Designing an antibody against a helix-turn-helix protein from Paraburkholderia

Target sequence: MLGRALAKARIESGRTQEQVANHLGVDTQTISRQERGTNWPTLSRLIEFSDLYEIPVVTLLTPPSPETGLIGKLNEQLNNLDKEDRTLALHLMSDVCARLVKARTQRKR

Starting antibody Fv, with each chain numbered sequentially: VH: EVQLVQSGPELKKPGASVKVSCKASGYIFEDDAINWVRQAPGQGLEWMGWINALDGEPTYADDFKGRFVFSLDTSVSTAYLQISSLKAEDTAVYYCERHPYSANWGQGTLVTVSS VL: DIQVTQSPSSLSASVGDRVTITCITSTDIKDNLNWYQQKPGKVPKLLISGASSLQPGVPSRFSGSGSGTDFTLTISSLQPEDVATYYCLQFRKPPLTFGQGTKVEIK

Predicted complex (target, then binder):
């Protein structure tokens, strides 16, 4: 979980594991293990990652969205649409949700 | 030795689908991302997006949100590009590339779309 | 999105000439720029990573310089085998952006 966030941040920063290891004064295997989740970094090390990747520590501590969750499946379907159709789909979903909430409220008194 | 080996050329009709494969070897596949890069005939290089091999999360450039889908099979260290509803303008060479190392490219897959 | 303006779009030079290709970015990308060479019918080849780091096996007549928004690829003495199209790529943040390319030919 933390390891996935570290790997994502490194890849987005355009840095290899070797480049990060050299910057931090550790071997490459240390970075690889922390990204795979077999070693936990210290808080001090997390701050160093945060500074190097230029992202907040809280972003590193927030787990990625579940790959197989409902939100992940919905995102995949929306990404298969062009921009105009995606906007329409989101608008229609919003309308449906609002109607369902209203109907539920009326049933409960 | 790091290698990315892509599937062979494809000849398709408009409206069909194609799936290009990119098999990686010589490194820990899950450590890095796979870029997809398009080159239409006589044109420049165009970044399509990447897929993070650790969690399978794709990132698409705006022009490639829709008919283009990146996926993985980590059990065989392979990335895939699927293009649906093929159009003539999809005719191009499609490259995979290891990100962020940037030195390891697949050989390219020519996809030709013609009636 | 970060815009990359590569110039010139083409050039023709004699063997032994010094050749200069530039990429200018719309925002500060520090040193997050790569240079690629693509010979006709071939896959792109990384020449220079991180603006200035020469890749193993790349001839020393190639050099990269610059940081921030202005970047230069220099071929100190053009050789016949350098006929190719050259591309820069910014990788500071997605979407990654290639320059339009510079086609280099021998007179």
């Amino acid at each position: 979980m933390l390891g996935r966030a570290l790997a994502k941040a490194r890849i987005e920063s355009g840095r290899t594991q070797e480049q990060v290891a050299n910057h931090l004064g550790v071997d490459t295997q240390t970075i690889s293990r922390q990204e795979r989740g077999t070693n936990w970094p210290t808080l001090s090390r997390l701050i160093e990652f945060s500074d190097l990747y230029e992202i907040p520590v809280v972003t590193l501590l927030t787990p990625p969205s579940p790959e197989t969750g409902l939100i992940g499946k919905l995102n995949e379907q929306l990404n298969n649409l062009d921009k105009e159709d995606r906007t329409l789909a989101l608008h229609l979903m919003s309308d449906v949700c609002a109607r369902l909430v209203k109907a539920r409220t009326q049933r409960k008194r | 030795e790091v290698q990315l080996v892509q599937s062979g050329p494809e000849l398709k009709k408009p409206g069909a689908s194609v799936k290009v494969s990119c098999k990686a070897s010589g490194y820990i596949f899950e450590d890095d991302a796979i870029n997809w890069v398009r080159q239409a005939p006589g044109q420049g290089l165009e970044w399509m997006g990447w897929i993070n091999a650790l969690d399978g999360e794709p990132t698409y450039a705006d022009d490639f949100k829709g008919r283009f889908v990146f996926s993985l099979d980590t059990s065989v260290s392979t990335a895939y590009l699927q293009i649906s509803s093929l159009k003539a303008e999809d005719t191009a060479v499609y490259y995979c590339e290891r990100h962020p190392y940037s030195a390891n490219w697949g050989q390219g897959t020519l996809v030709t779309v013609s009636s | 999105d970060i815009q990359v303006t590569q110039s010139p779009s083409s050039l023709s030079a004699s063997v032994g000439d010094r050749v200069t290709i530039t990429c200018i970015t719309s925002t500060d990308i520090k040193d997050n720029l790569n240079w690629y060479q693509q010979k006709p019918g071939k896959v792109p080849k990384l020449l220079i990573s991180g603006a200035s780091s020469l890749q193993p096996g790349v001839p020393s007549r190639f050099s990269g310089s610059g940081s921030g928004t202005d970047f230069t690829l220099t071929i100190s003495s053009l050789q016949p085998e350098d006929v190719a199209t050259y591309y820069c790529l910014q990788f500071r943040k997605p979407p990654l952006t290639f320059g339009q390319g510079t086609k280099v030919e021998i007179k």

All structures and binding outcomes described here are computational predictions, not measurements.

1. What does light-chain K30R, in CDR-L1, do to the starting design? Predicted affinity is essentially unchanged. Arginine keeps the salt bridge that lysine makes with target Glu54, but it also lies near the positive charge of target Arg15. Either basic side chain appears able to serve Glu54, and Lys30 stays.

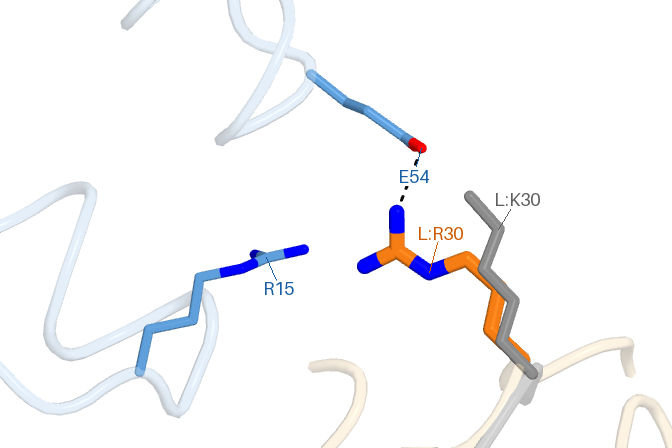
Light-chain K30R beside target Arg15 and Glu54, with the old side chain in gray, the new one in orange and target residues in blue. These views use one predicted model apiece and draw its polar contacts as dashes; a bond that most other predictions lack is treated as absent in the text.

2. How does heavy-chain D32S, in CDR-H1, fare? It scores about level with the starting design. Asp32 forms a salt bridge with target Arg10, whereas the small, neutral serine only grazes target Ile11. The antibody also shifts. Heavy-chain Leu54 and Asp55 gain contacts at target Arg4 and Lys8, while heavy-chain Ala33 and Trp50 leave target Ile11 and heavy-chain Asp31 loses its hydrogen bond to target Gln17. Gains and losses may cancel, and the replacement is not kept.

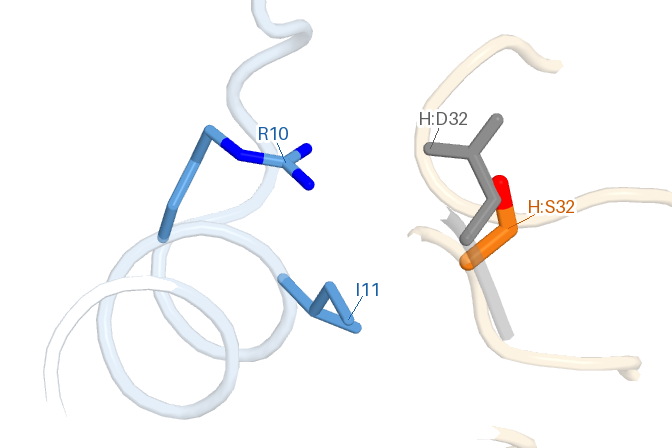
Heavy-chain D32S with target Arg10 and Ile11.

3. What follows from reversing a charge in the same loop with heavy-chain D31R? It is predicted to diminish binding. Asp31 makes a backbone hydrogen bond with target Arg10, and both rests against and hydrogen-bonds to target Gln17. Arginine gives these up for faint contact with target Ile11 and Arg36, and the antibody moves, taking heavy-chain Ala33 and Trp50 off Ile11. A long, positive side chain probably sits poorly near these target arginines.

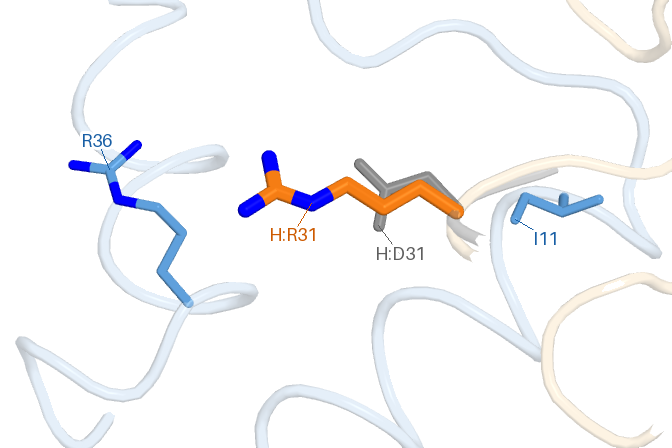
Heavy-chain D31R with target Ile11 and Arg36, the old binder laid onto the new pose.

4. And if the acid is lengthened, as in heavy-chain D31E? Predicted affinity falls. Glutamate keeps the backbone hydrogen bond with target Arg10, but trades target Gln17 for a hydrogen bond to target Ser32 and a salt bridge with target Arg36. Heavy-chain Tyr101 gains a bond to the Gln17 backbone, while heavy-chain Ala33 and Trp50 again lose their packing against target Ile11. Both longer residues fare worse whatever their charge, which suggests that length matters at position 31. The starting design remains the best design so far.

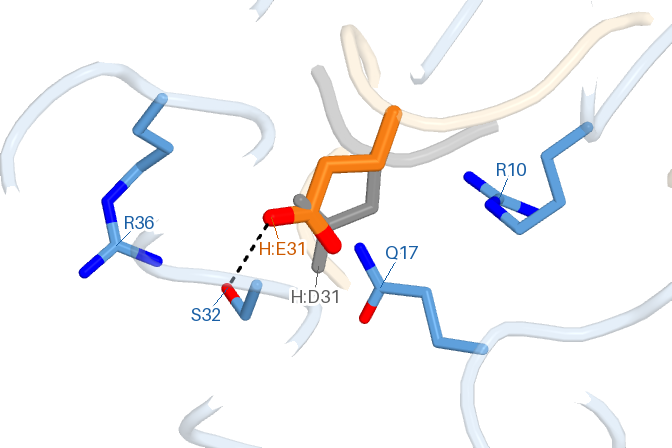
Heavy-chain D31E with target Arg10, Gln17, Ser32 and Arg36.

5. What is the effect of heavy-chain N52M, in CDR-H2? This mutant is predicted to boost binding. Asn52 hardly reaches target Lys8 and Ile11, which lie on the same face of a helix. Methionine settles against both, and heavy-chain Asp55 gains a salt bridge with Lys8. A flexible, nonpolar side chain plausibly suits the isoleucine and the hydrocarbon stem of the lysine. The mutant becomes the best design so far.

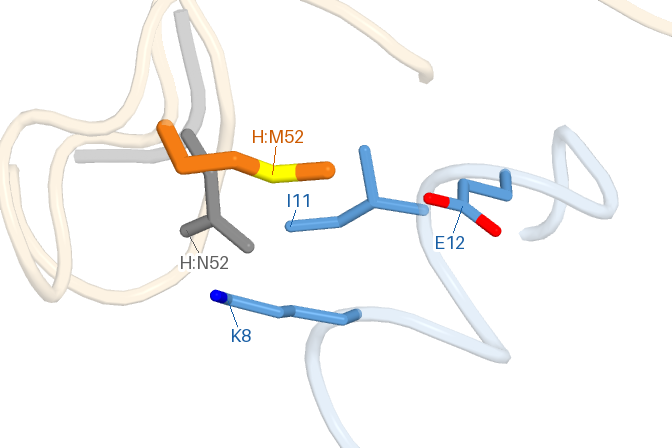
Heavy-chain N52M with target Lys8, Ile11 and Glu12.

6. With Met52 in place, how does heavy-chain A33S in CDR-H1 compare? It scores below the best design so far. In this background, alanine and serine alike make only marginal contact with target Ile11, so the contacts do not explain the drop. A hydroxyl may be unwelcome beside that nonpolar side chain. Ala33 is retained.

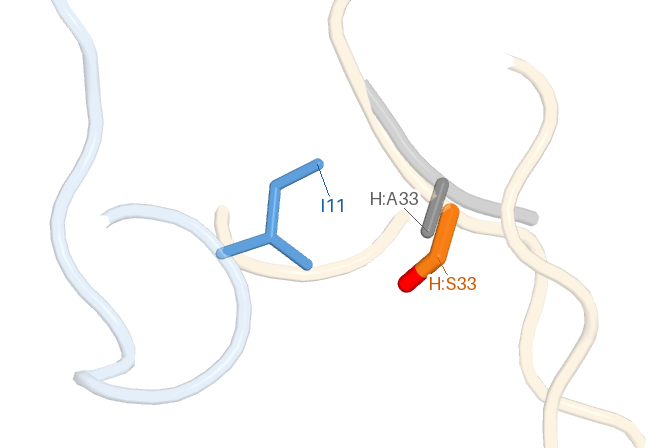
Heavy-chain A33S with target Ile11.

7. What happens when heavy-chain L54V shortens a CDR-H2 side chain? The replacement is expected to enhance affinity. Leucine lies against target Arg4, while valine meets both Arg4 and target Lys8, and heavy-chain Met52 now reaches target Glu12 as well. The more compact side chain may let the loop fit the helix more closely. N52M/L54V is now the best design so far.

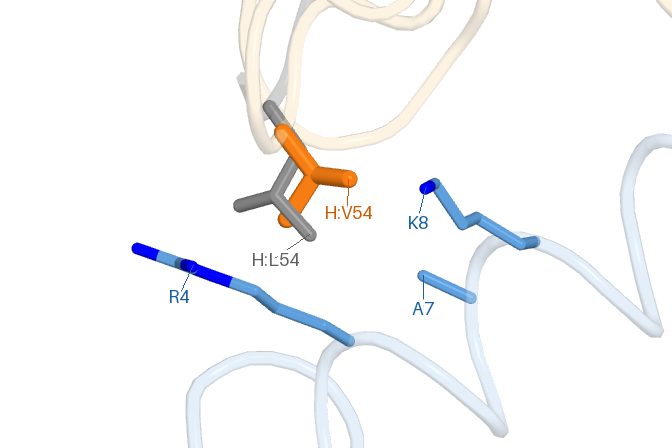
Heavy-chain L54V with target Arg4, Ala7 and Lys8.

8. What does heavy-chain D32S do when added to N52M/L54V? Predicted affinity rises. As before, the salt bridge with target Arg10 gives way to a light touch on target Ile11. This time heavy-chain Pro100 gains packing against Ile11, and heavy-chain Tyr101 hydrogen-bonds to the backbone of target Gln17. Heavy-chain Asp31 stops resting against Gln17, but also escapes the nearby negative charge of target Glu35. The benefit seems to come through these other residues and to depend on the remodelled CDR-H2, since the same replacement was neutral earlier. D32S/N52M/L54V becomes the best design so far.

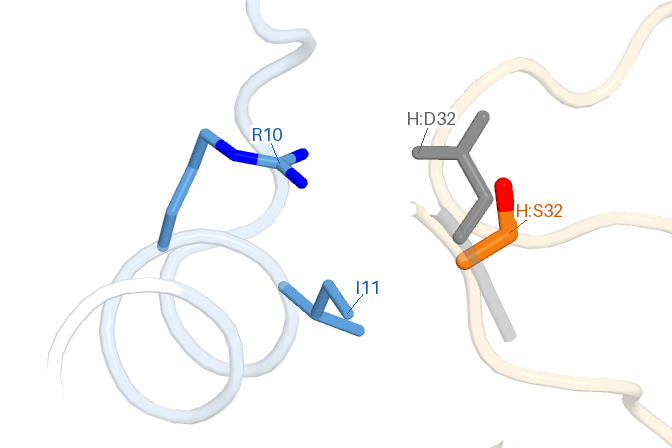
Heavy-chain D32S with target Arg10 and Ile11.

9. What comes of removing a hydroxyl from CDR-H3 with heavy-chain Y101F? The mutant is expected to reduce affinity. Phenylalanine still lies against target Thr16 but lacks tyrosine's hydrogen bond to the backbone of target Gln17. Heavy-chain Asp31 picks up a bond to Gln17, and heavy-chain His99 takes over from Pro100 in packing against target Ile11. These adjustments apparently do not make up for the lost hydroxyl, and Tyr101 stays.

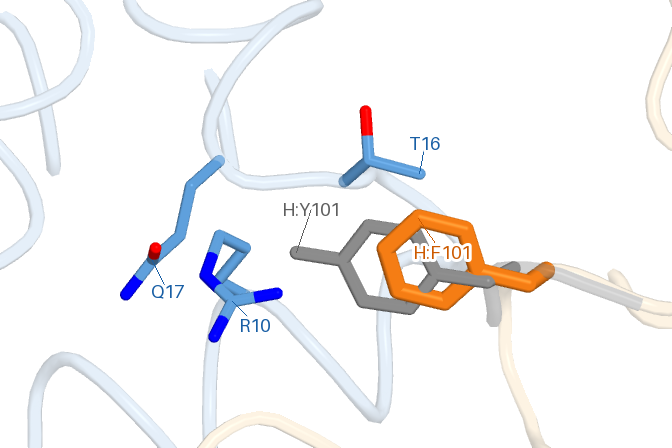
Heavy-chain Y101F with target Arg10, Thr16 and Gln17.

10. How does an aliphatic side chain do there, in heavy-chain Y101L? It scores below the tyrosine design. Leucine also keeps the contact with target Thr16 and loses the bond to the target Gln17 backbone. Heavy-chain His99 gains contact with target Ile11, but heavy-chain Asp31 is again close to the like charge of target Glu35. Covering Thr16 does not seem to be enough.

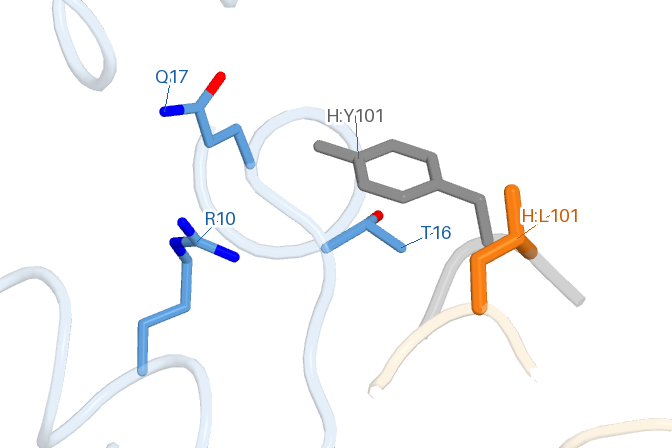
Heavy-chain Y101L with target Arg10, Thr16 and Gln17.

11. What about a small polar residue, as in heavy-chain Y101S? Predicted affinity falls. Serine scarcely meets target Thr16 and makes no bond to the target Gln17 backbone. Heavy-chain Asp31 bonds to Gln17 but lies near target Glu35, and heavy-chain His99 leans on target Ile11. Every replacement at position 101 loses the same backbone hydrogen bond, so tyrosine's advantage is probably a hydroxyl held far enough out to make it. Tyr101 is carried forward.

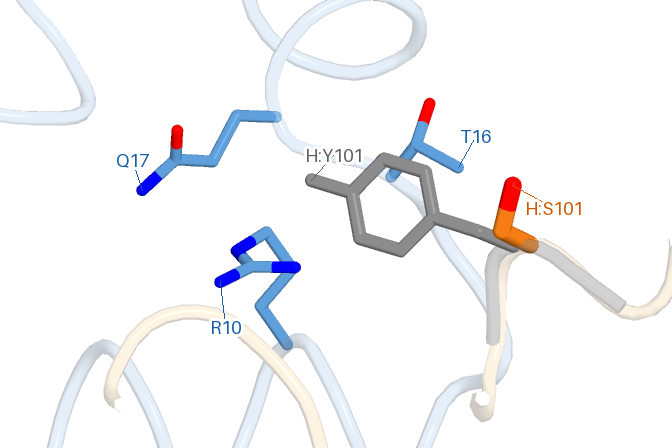
Heavy-chain Y101S with target Arg10, Thr16 and Gln17.

12. What does a charge in CDR-H2 bring, with heavy-chain M52E? It is predicted to diminish binding. Methionine spans target Lys8, Ile11 and Glu12. Glutamate keeps contact with Lys8 and Glu12 and forms a salt bridge with the lysine, but it loses Ile11. Both it and heavy-chain Glu57 now sit near the negative charge of Glu12. Repulsion and lost nonpolar contact likely outweigh the new ion pair, so Met52 stays.

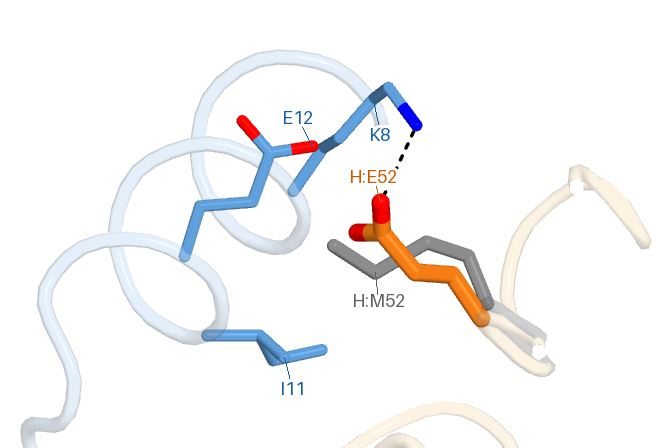
Heavy-chain M52E with target Lys8, Ile11 and Glu12.

13. How does heavy-chain D55P, further along that loop, turn out? This mutant scores below the best design so far. Asp55 lies against target Lys8 and pairs with its charge, while proline only brushes it. Heavy-chain Glu57 loses its own salt bridge with Lys8 too. Proline removes an acid and restricts the backbone, and either could contribute to the drop. Asp55 is kept.

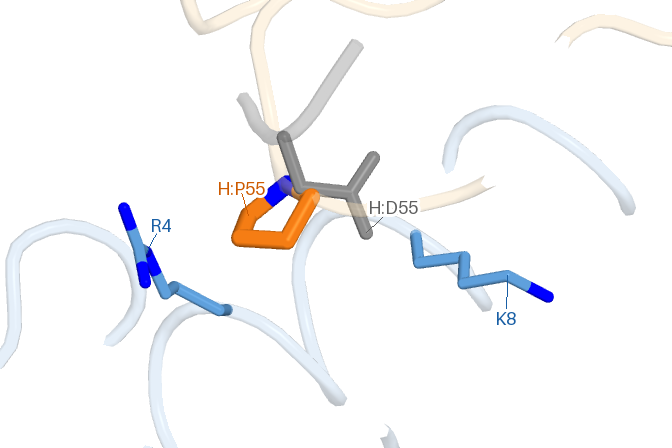
Heavy-chain D55P with target Arg4 and Lys8.

14. What is the result of heavy-chain S32R, back in CDR-H1? Predicted affinity falls sharply. Like serine, arginine just grazes target Ile11, and it adds only a faint contact with target Thr16. Heavy-chain Tyr101 loses its bond to the target Gln17 backbone and rests against target Gln19, while heavy-chain Asp31 comes near target Glu35. The bulky side chain probably disturbs Tyr101, and its charge may be unfavorable near target Arg10, the former partner of Asp32. Ser32 remains.

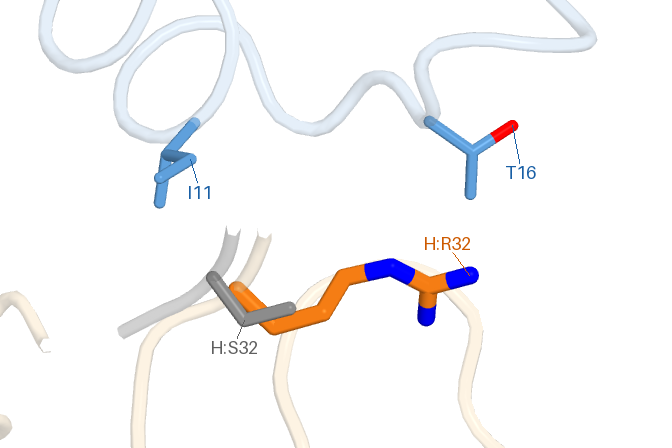
Heavy-chain S32R with target Ile11 and Thr16.

15. What does light-chain N32S, in CDR-L1, change? Predicted affinity holds about steady. Asparagine has only a glancing contact with target Ser13, and serine has no consistent contact with the target. The position appears to contribute little with either residue, and the replacement is not adopted.

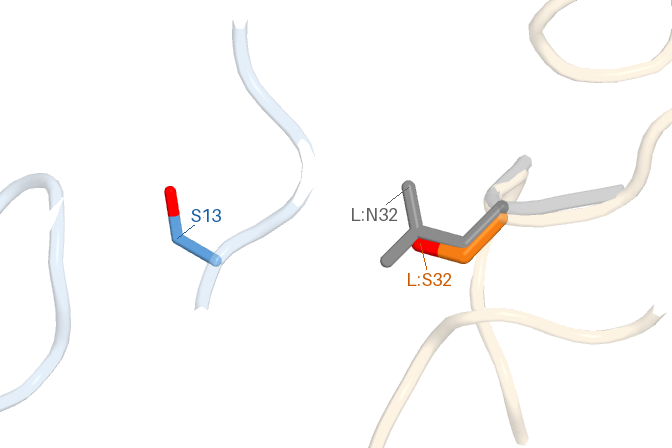
Light-chain N32S with target Ser13.

The best design overall carries heavy-chain D32S/N52M/L54V and the original light chain. Its predicted binding is far stronger than that of the starting design, and its interface is modelled with confidence.

Final sequence: VH: EVQLVQSGPELKKPGASVKVSCKASGYIFEDSAINWVRQAPGQGLEWMGWIMAVDGEPTYADDFKGRFVFSLDTSVSTAYLQISSLKAEDTAVYYCERHPYSANWGQGTLVTVSS VL: DIQVTQSPSSLSASVGDRVTITCITSTDIKDNLNWYQQKPGKVPKLLISGASSLQPGVPSRFSGSGSGTDFTLTISSLQPEDVATYYCLQFRKPPLTFGQGTKVEIK

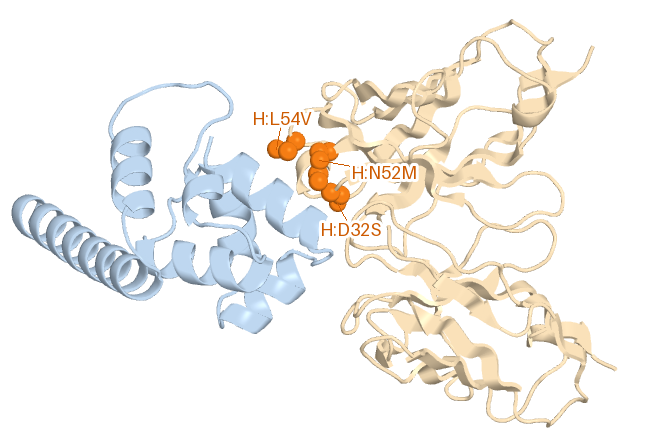
The whole final complex, with the target in pale blue, the binder in pale orange and the side chains that differ from the start as orange spheres.

What does this target want from a binder? Along the target helix bearing Arg4, Lys8, Ile11 and Glu12, the predictions favor nonpolar contact flanked by acids. In the heavy chain, that means a flexible methionine at 52, a compact valine at 54, and Asp55 and Glu57 paired with target Lys8. Heavy-chain Trp50 also rests against target Glu12, and the backbone-mediated hydrogen bond between heavy-chain Asp31 and target Arg10 persists.

At the target loop from Gly14 to Thr16, the predictions favor heavy-chain Tyr101, which covers Thr16 and reaches the Gln17 backbone just beyond. A small serine at heavy-chain 32 appears to support this once Met52 and Val54 are present. Heavy-chain His99 bonds to the backbone of target Ile11, heavy-chain Pro100 lies along the loop, and light-chain Phe91 meets target Gly14. Light-chain Lys30 and Arg92 pair with target Glu54, and arginine does about as well at 30. His99, Pro100, Phe91, Arg92, Trp50 and Glu57 were never varied, so their best side chains are unknown.

In the heavy chain, the predictions argue against longer charged residues at 31, serine at 33, an acid at 52, proline at 55, giving up tyrosine at 101 and, most strongly, arginine at 32. They favor a close overall fit over extra salt bridges: the new ion pairs at 31 and 52 come with lower predicted affinity, while the best design does without the original one at 32.